The target was a PucR family transcriptional regulator from Actinomadura, possibly a single domain of it: MEPGFRDALLATLETWLECEGSAARAADRLFCHRNTVLNRLRKIEQLTGRTLARPGDLVELVLALSALRLHGAADGAHAEGPPARNGDGRPSR

The starting binder was a nanobody, numbered here sequentially along its chain: QVQLQESGGGLVQAGDSLRLSCTTSGSGSSPYIVGWFRQAPGEEREFGASITFLGFTVYADSVKGRFTISRDNAKNTVYLQMNSLKAEDTAVYYCAAPDPRKRVGGREVIYWGQGTQVTVSS

Predicted complex (target, then binder):
């Protein structure tokens, strides 16, 4: 899966949750069509084997999203971007 | 009411880098999601990139690998780092964000900044 597509799925899940499960509101915030939101949510269900309408599954997805937040994996850097060279100025990481 | 202020535009040479900023104010906390759009002369405004509060990003194909969007939620600021600029990147760049407190008819209200000009000469 393309890393940019993974971020788009996760952005959609995050936004849909913030919009209290409204695909139309999520689409407004994501600057896309409602159908794009619905298609991405269905893709999340396919990839995870979870059903967003089931409360137990939803809780698991929320916890997974929170875990990604704690790792900073979505800190605005593309995973597939050109590797940062540790040239003469070493990044502090 | 949400106010958006773009800055950092200017005239640069092809191959140069430029960093735009979008600072939000007037609505309490950081906006949930911020998008960068651009509009070249005679063209419609097009999506460039967006970033959610948690930092998940989406890029248009035309800018992937050259532009990086990031945010500093403590400063209510979203950045667009533009590298390897080309003449076709010349445009007015706008940021946009939903109002976290205002909806009309169950739909989100989106605010736009005034725009900042980026001109890339060859």
């Amino acid at each position: 899966m393309e890393p940019g597509f993974r971020d788009a799925l996760l952005a959609t899940l995050e936004t849909w949750l913030e919009c209290e499960g409204s695909a139309a509101r999520a689409a407004d915030r994501l600057f896309c069509h409602r159908n794009t939101v619905l298609n991405r949510l269905r893709k999340i269900e396919q990839l995870t084997g979870r059903t967003l309408a089931r409360p137990g599954d939803l809780v698991e997805l929320v916890l997974a999203l929170s875990a990604l937040r704690l790792h900073g994996a979505a800190d605005g850097a593309h995973a597939e971007g050109p590797p940062a060279r540790n040239g003469d100025g070493r990044p502090s990481r | 009411q949400v106010q958006l202020q773009e800055s950092g535009g200017g005239l640069v040479q092809a191959g140069d880098s430029l960093r735009l900023s979008c600072t939000t104010s007037g609505s309490g906390s950081s906006p949930y999601i911020v998008g960068w759009f651009r509009q070249a002369p005679g063209e419609e405004r097009e999506f460039g990139a967006s970033i959610t509060f948690l930092g998940f990003t989406v890029y248009a194909d035309s800018v992937k690998g050259r532009f990086t969007i990031s945010r500093d939620n403590a400063k209510n600021t979203v950045y667009l780092q533009m590298n390897s600029l080309k003449a076709e990147d010349t445009a007015v760049y706008y940021c946009a964000a939903p109002d976290p407190r205002k909806r009309v008819g169950g739909r989100e209200v989106i605010y736009w900044g005034q725009g900042t000009q980026v001109t890339v000469s060859s």

The site was largely helical. On one side, the target's acidic D7, E14 and E18 lay among the nonpolar A8, L10, A11 and L65, with R69 nearby. On the other were R25, D28, R29, L30 and a loop residue, F31. The nanobody's CDR2 covered the first region, CDR3 covered the second, and CDR1 reached both.

All the structures and binding effects described here were predicted, and none was measured. Each mutant was built on the best design so far, the template, and compared with it. Substitutions always refer to the binder.

R103E/E108Y, in CDR3, was predicted to be deleterious and yielded no reliable pose. In the template, the binder's R103 sat near the like-charged target R25, so a glutamate there might have seemed attractive. But binder E108 formed salt bridges with target R25 and R29, which tyrosine cannot do. Losing them may have outweighed any relief at 103, although the two effects were not separated.

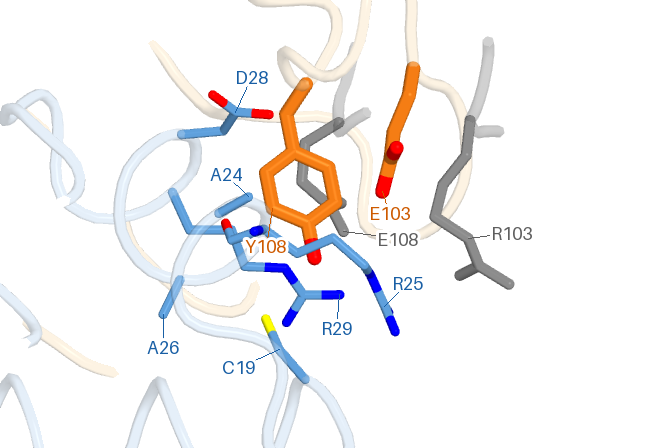
R103E/E108Y laid onto the template's pose near target R25, D28 and R29, with old side chains in gray, new ones in orange and target residues in blue. These views use one predicted model apiece and draw its polar contacts as dashes; a bond that most other predictions lack is treated as absent in the text.

V58A/G106W was strongly disfavored by the calculation. The binder's V58, in CDR2, had rested against target A8, while G106, in CDR3, only grazed target R25. Alanine offers less surface for packing, and tryptophan needs far more room than glycine. Either could have mattered, but the mutant's placement was too uncertain to tell.

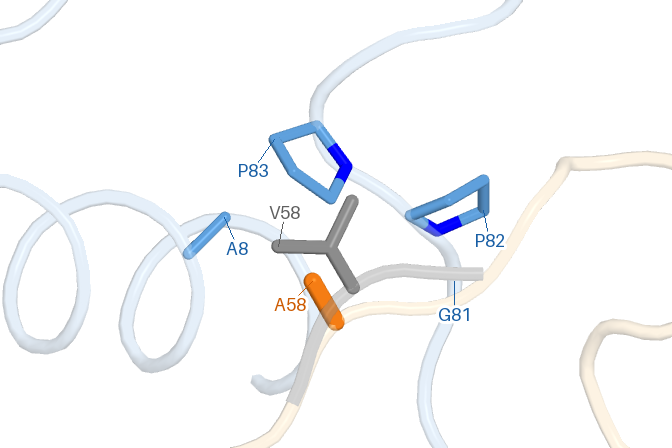
V58A beside target A8.

F53R, in CDR2, was expected to enhance affinity. The phenylalanine had hardly reached target E14, whereas the arginine formed a salt bridge with target E18 as the pose shifted. It also came near the positive target R69, but pairing with the glutamate apparently outweighed that repulsion. This mutant became the template.

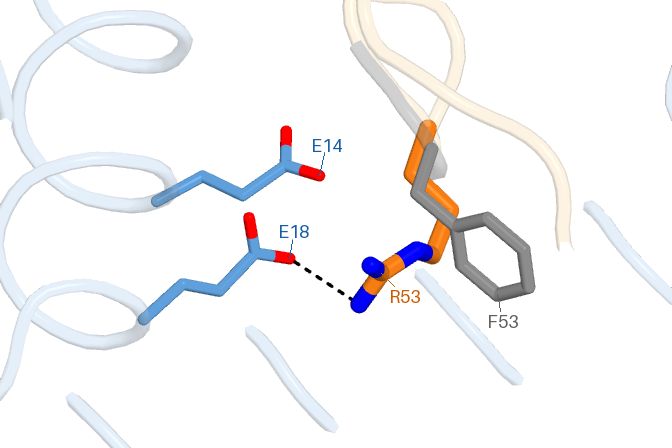
F53R with target E14 and E18.

T52R/I110L was predicted to be severely damaging, and no dependable complex emerged. The binder's T52 had fitted against target A11 and E14 and hydrogen-bonded to E14, while its I110, in CDR3, lay against target F31. An arginine near a glutamate sounds appealing, but a spot that suits threonine may have had no room for it. The reshaped side chain at 110 could also have contributed.

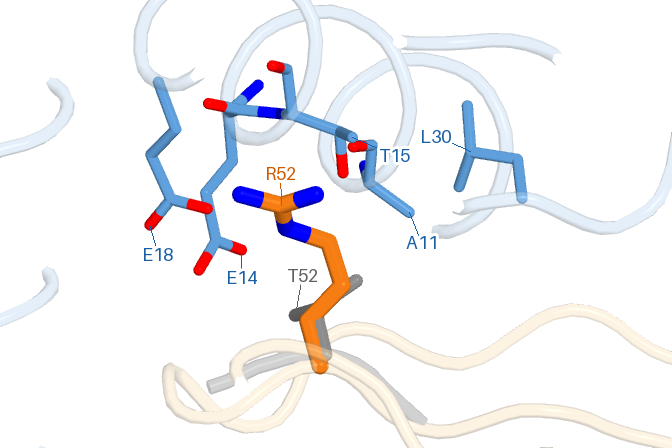
T52R laid onto the template's pose, near target A11, E14 and T15.

R53H/E108D was inferior by the score. Histidine at 53 lost the salt bridge to target E18 and only brushed E14. Aspartate at 108 kept both salt bridges, to target R25 and R29, but gave up the packing and backbone hydrogen bond with D28. Binder S50 and I110 also came away from target F31. Preserving the charge at 108 thus did not preserve every contact, though the cost could not be divided between the substitutions.

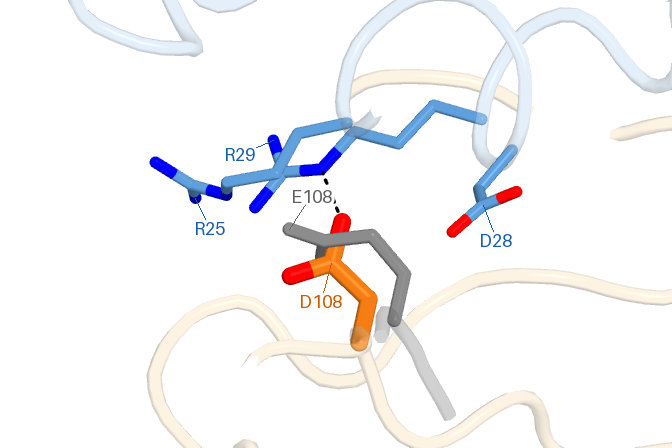
E108D with target R25, D28 and R29.

The calculation heavily disfavored L54I/G55P and could not place it with confidence. The binder's L54 had packed against target E14 and R69 and made a backbone hydrogen bond to E14, while G55 had only marginal contact. A branch close to the backbone followed by a rigid proline plausibly distorted this part of CDR2.

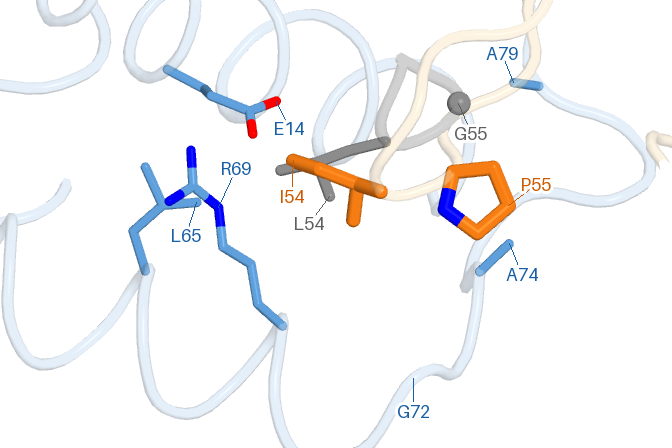
L54I/G55P near target E14, L65 and R69.

V34F/V58F was also predicted to be highly deleterious, again without a trustworthy pose. Binder V34, in CDR1, had scarcely met target F31, and V58 had sat against target A8. Both valines became large aromatic residues, so crowding, at the interface or within the nanobody, was a reasonable guess.

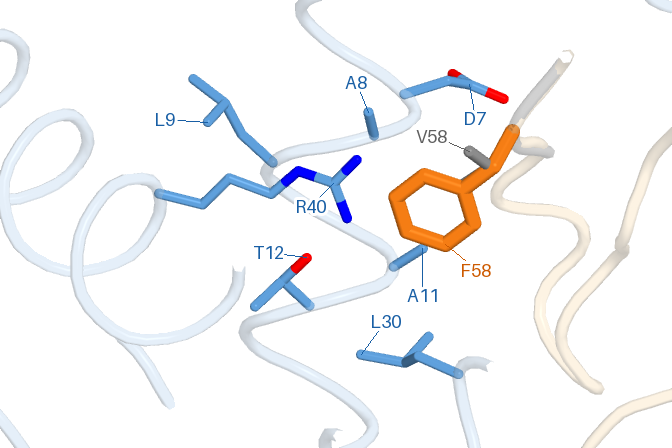
V58F laid onto the template's pose, near target D7, A8 and A11.

I33T/I51L was predicted to be beneficial. In CDR1, the isoleucine at 33 had touched target R29 and L30, and the threonine kept only R29. Position 51, in CDR2, had no consistent target contact before or after. The pose shifted, but the contacts did not explain the gain. Both substitutions were carried forward in the new template.

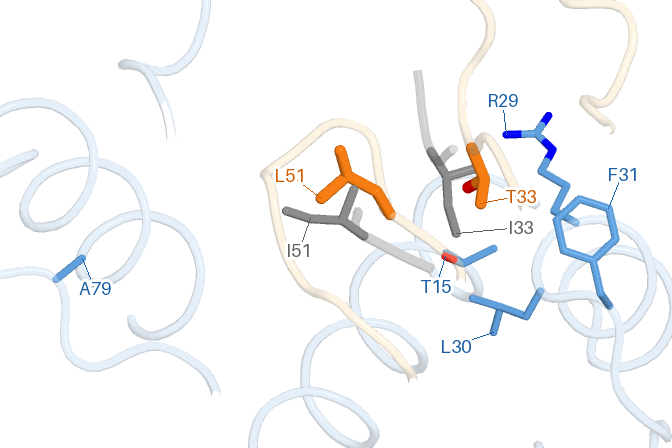
I33T/I51L with target R29, L30 and F31.

Y32I/S50G was expected to reduce affinity sharply. In the template, the binder's Y32, in CDR1, lay against target E18 and R29, and its S50, in CDR2, touched target F31. Neither smaller replacement held a steady contact, and the binder moved. Probably neither had the reach of the side chain it replaced.

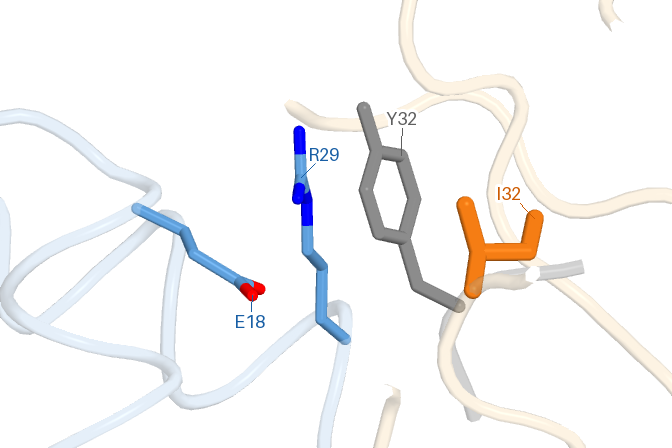
Y32I with target E18 and R29.

R53I was disfavored by the calculation. The backbone hydrogen bond from position 53 to target E14 survived, but the salt bridge to E18 disappeared and the pose shifted. As a single substitution, it supported the reading of F53R: the arginine side chain seemed to supply something that a hydrophobic one could not.

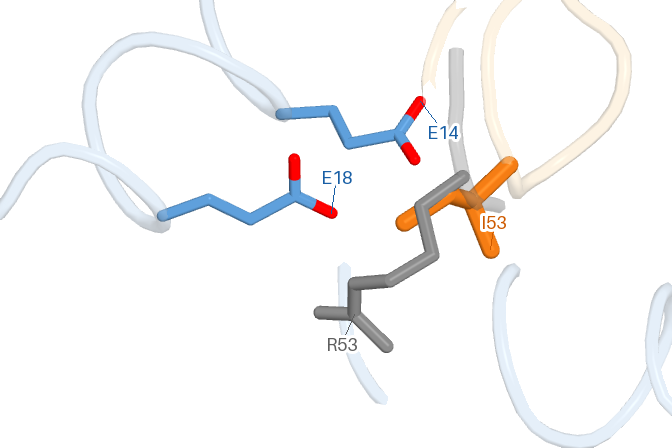
R53I with target E14 and E18.

T52V/R107N was far inferior by the score and produced no credible pose. Valine is about the size of threonine but lacks the hydroxyl that presumably made binder T52's hydrogen bond to target E14. In CDR3, R107 had touched target A24 and formed a salt bridge with D28, which a neutral asparagine cannot make. Either loss could have been responsible.

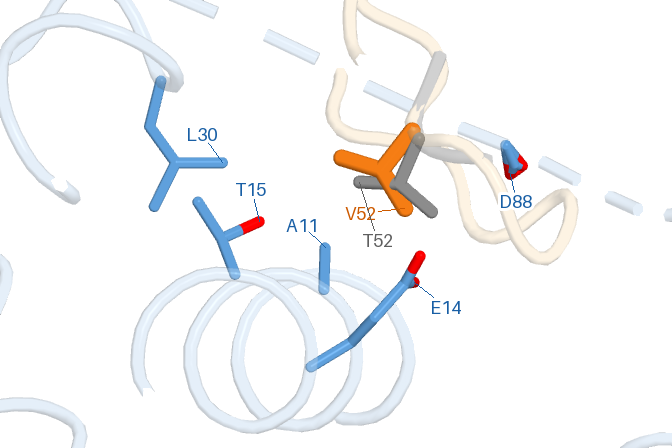
T52V near target A11, E14 and T15.

G35Y, in CDR1, was predicted to be very damaging. Where glycine had barely approached target F31, tyrosine packed against it and hydrogen-bonded to the backbone of target R29. However, the pose shifted, and binder Y32, S50 and V58 lost their packing on target R29, F31 and A8, respectively. The ring seemed to win its own contacts by displacing the rest of the binder.

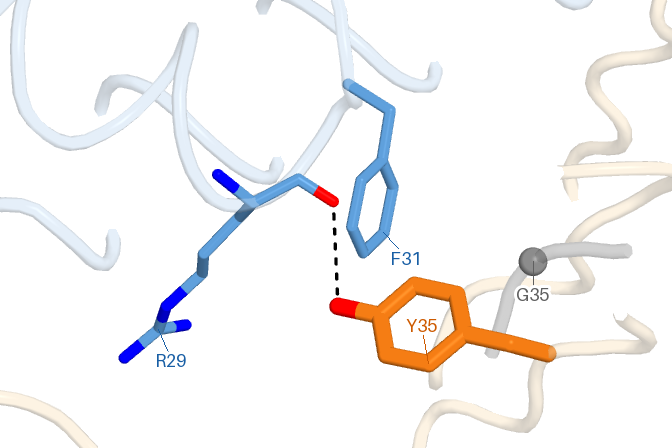
G35Y with target R29 and F31.

T57P/V58I, in CDR2, was predicted to be advantageous. Proline gave up the threonine's hydrogen bonds to target D7 and packed against that residue instead. Isoleucine kept the contact with target A8 and extended to A11, with a shift in pose. A better nonpolar fit along this helix, or a stiffer loop, may have repaid the lost bonds, but neither substitution was tested alone. The pair entered the template.

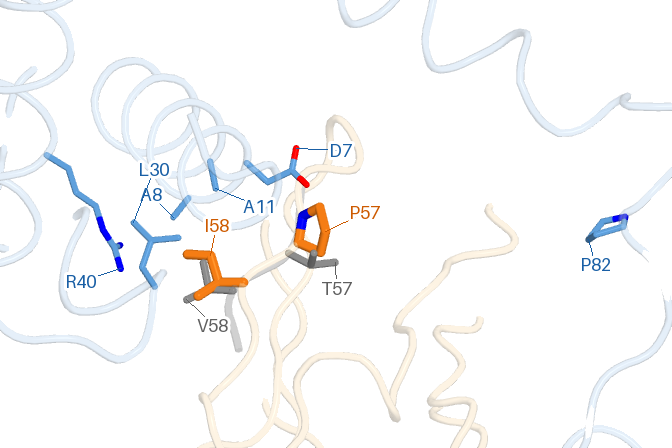
T57P/V58I with target D7, A8 and A11.

S50Y was strongly disfavored by the calculation. Serine had touched only target F31, while tyrosine reached R29 and L30 as well. Yet the binder moved, and its Y32, A96 and R103 lost their packing on target R29, F31 and R25, respectively. As at position 35, a large ring near F31 apparently cost more elsewhere than it gained locally.

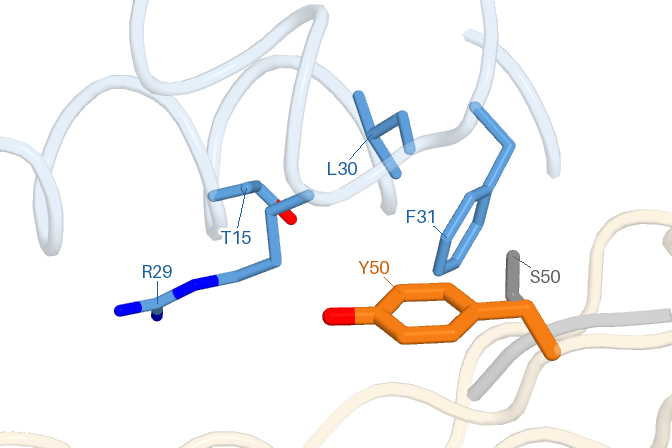
S50Y with target R29, L30 and F31.

R53H/F56V was expected to reduce affinity greatly. Histidine kept the backbone hydrogen bond to target E14 but offered E18 a hydrogen bond in place of the salt bridge. The binder's F56, in CDR2, had covered target L10, A11 and L65, whereas valine reached only D7 and A11. Binder P57 also lost contact with target D7. Uncovering the leucines probably added to the cost of losing the arginine.

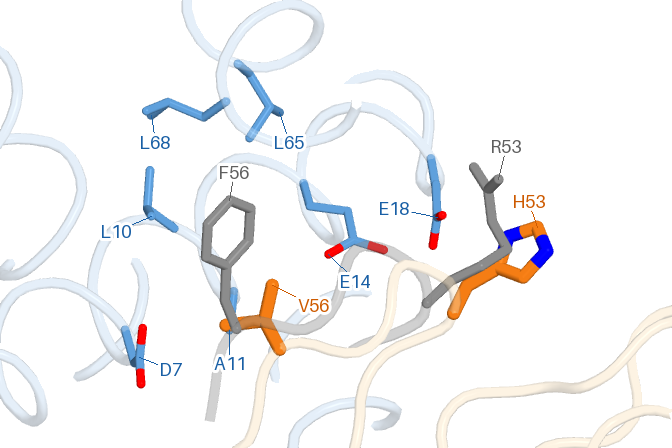
R53H/F56V with target L10, A11, E14, E18 and L65.

L54H/I110S was predicted to be markedly deleterious. Histidine at 54 added a hydrogen bond to target E14 but lost the leucine's contact with target L65, and serine at 110 all but let go of target F31. As the pose shifted, binder F56 gained packing on E14 and R107 on D28, while T52 lost its packing on E14 and R53 its backbone hydrogen bond. The new contacts apparently could not make up for these losses.

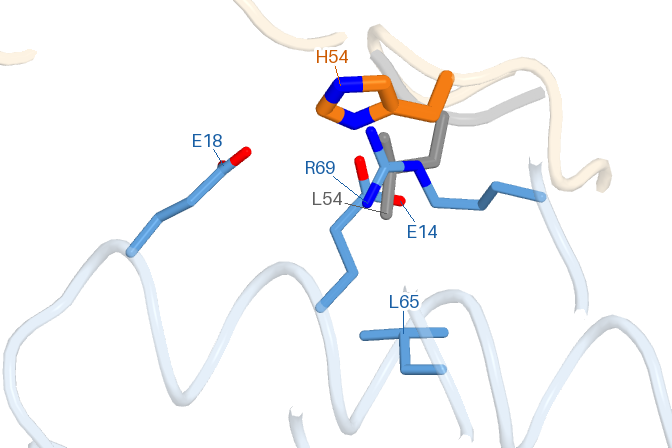
L54H with target E14, L65 and R69.

The best design overall carried I33T/I51L/F53R/T57P/V58I. It was far superior to the start by the score, and its interface was predicted with confidence: QVQLQESGGGLVQAGDSLRLSCTTSGSGSSPYTVGWFRQAPGEEREFGASLTRLGFPIYADSVKGRFTISRDNAKNTVYLQMNSLKAEDTAVYYCAAPDPRKRVGGREVIYWGQGTQVTVSS

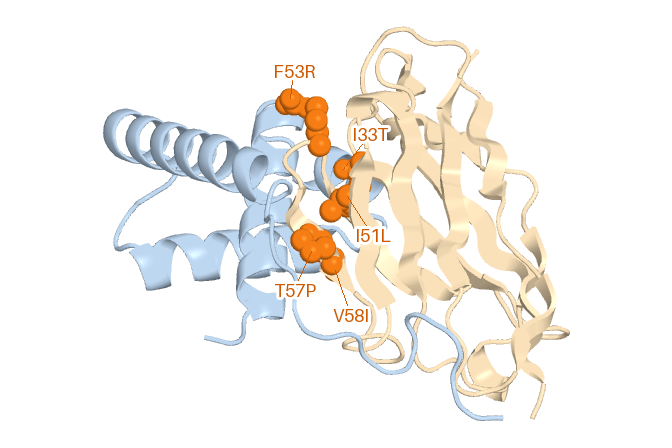
The whole final complex, with the target in pale blue, the binder in pale orange and side chains that differ from the start as orange spheres.

Taken together, the predictions favored a binder that matched the target's charges and covered its nonpolar patches. The clearest preference was for arginine at binder position 53, paired with target E18. Around it, the favored CDR2 had a small hydrogen-bonding T52 at target E14, hydrophobic L54 and F56 over target L65, and P57 and I58 along target D7, A8 and A11. Across the site, it kept the binder's aromatic Y32 against target E18 and R29, acidic E108 between target R25 and R29, and basic R107 at target D28. Apart from position 53, these preferences rested on paired substitutions and so were less certain individually.

Target F31 was best left nestled among the binder's framework F37 and F47 and its S50, A96 and I110, with small residues at 35 and 50. The predictions argued against bulky rings at those two positions, against giving up salt bridges or trimming the hydrophobic anchors, and against gaining a local contact at the price of contacts across the rest of the interface.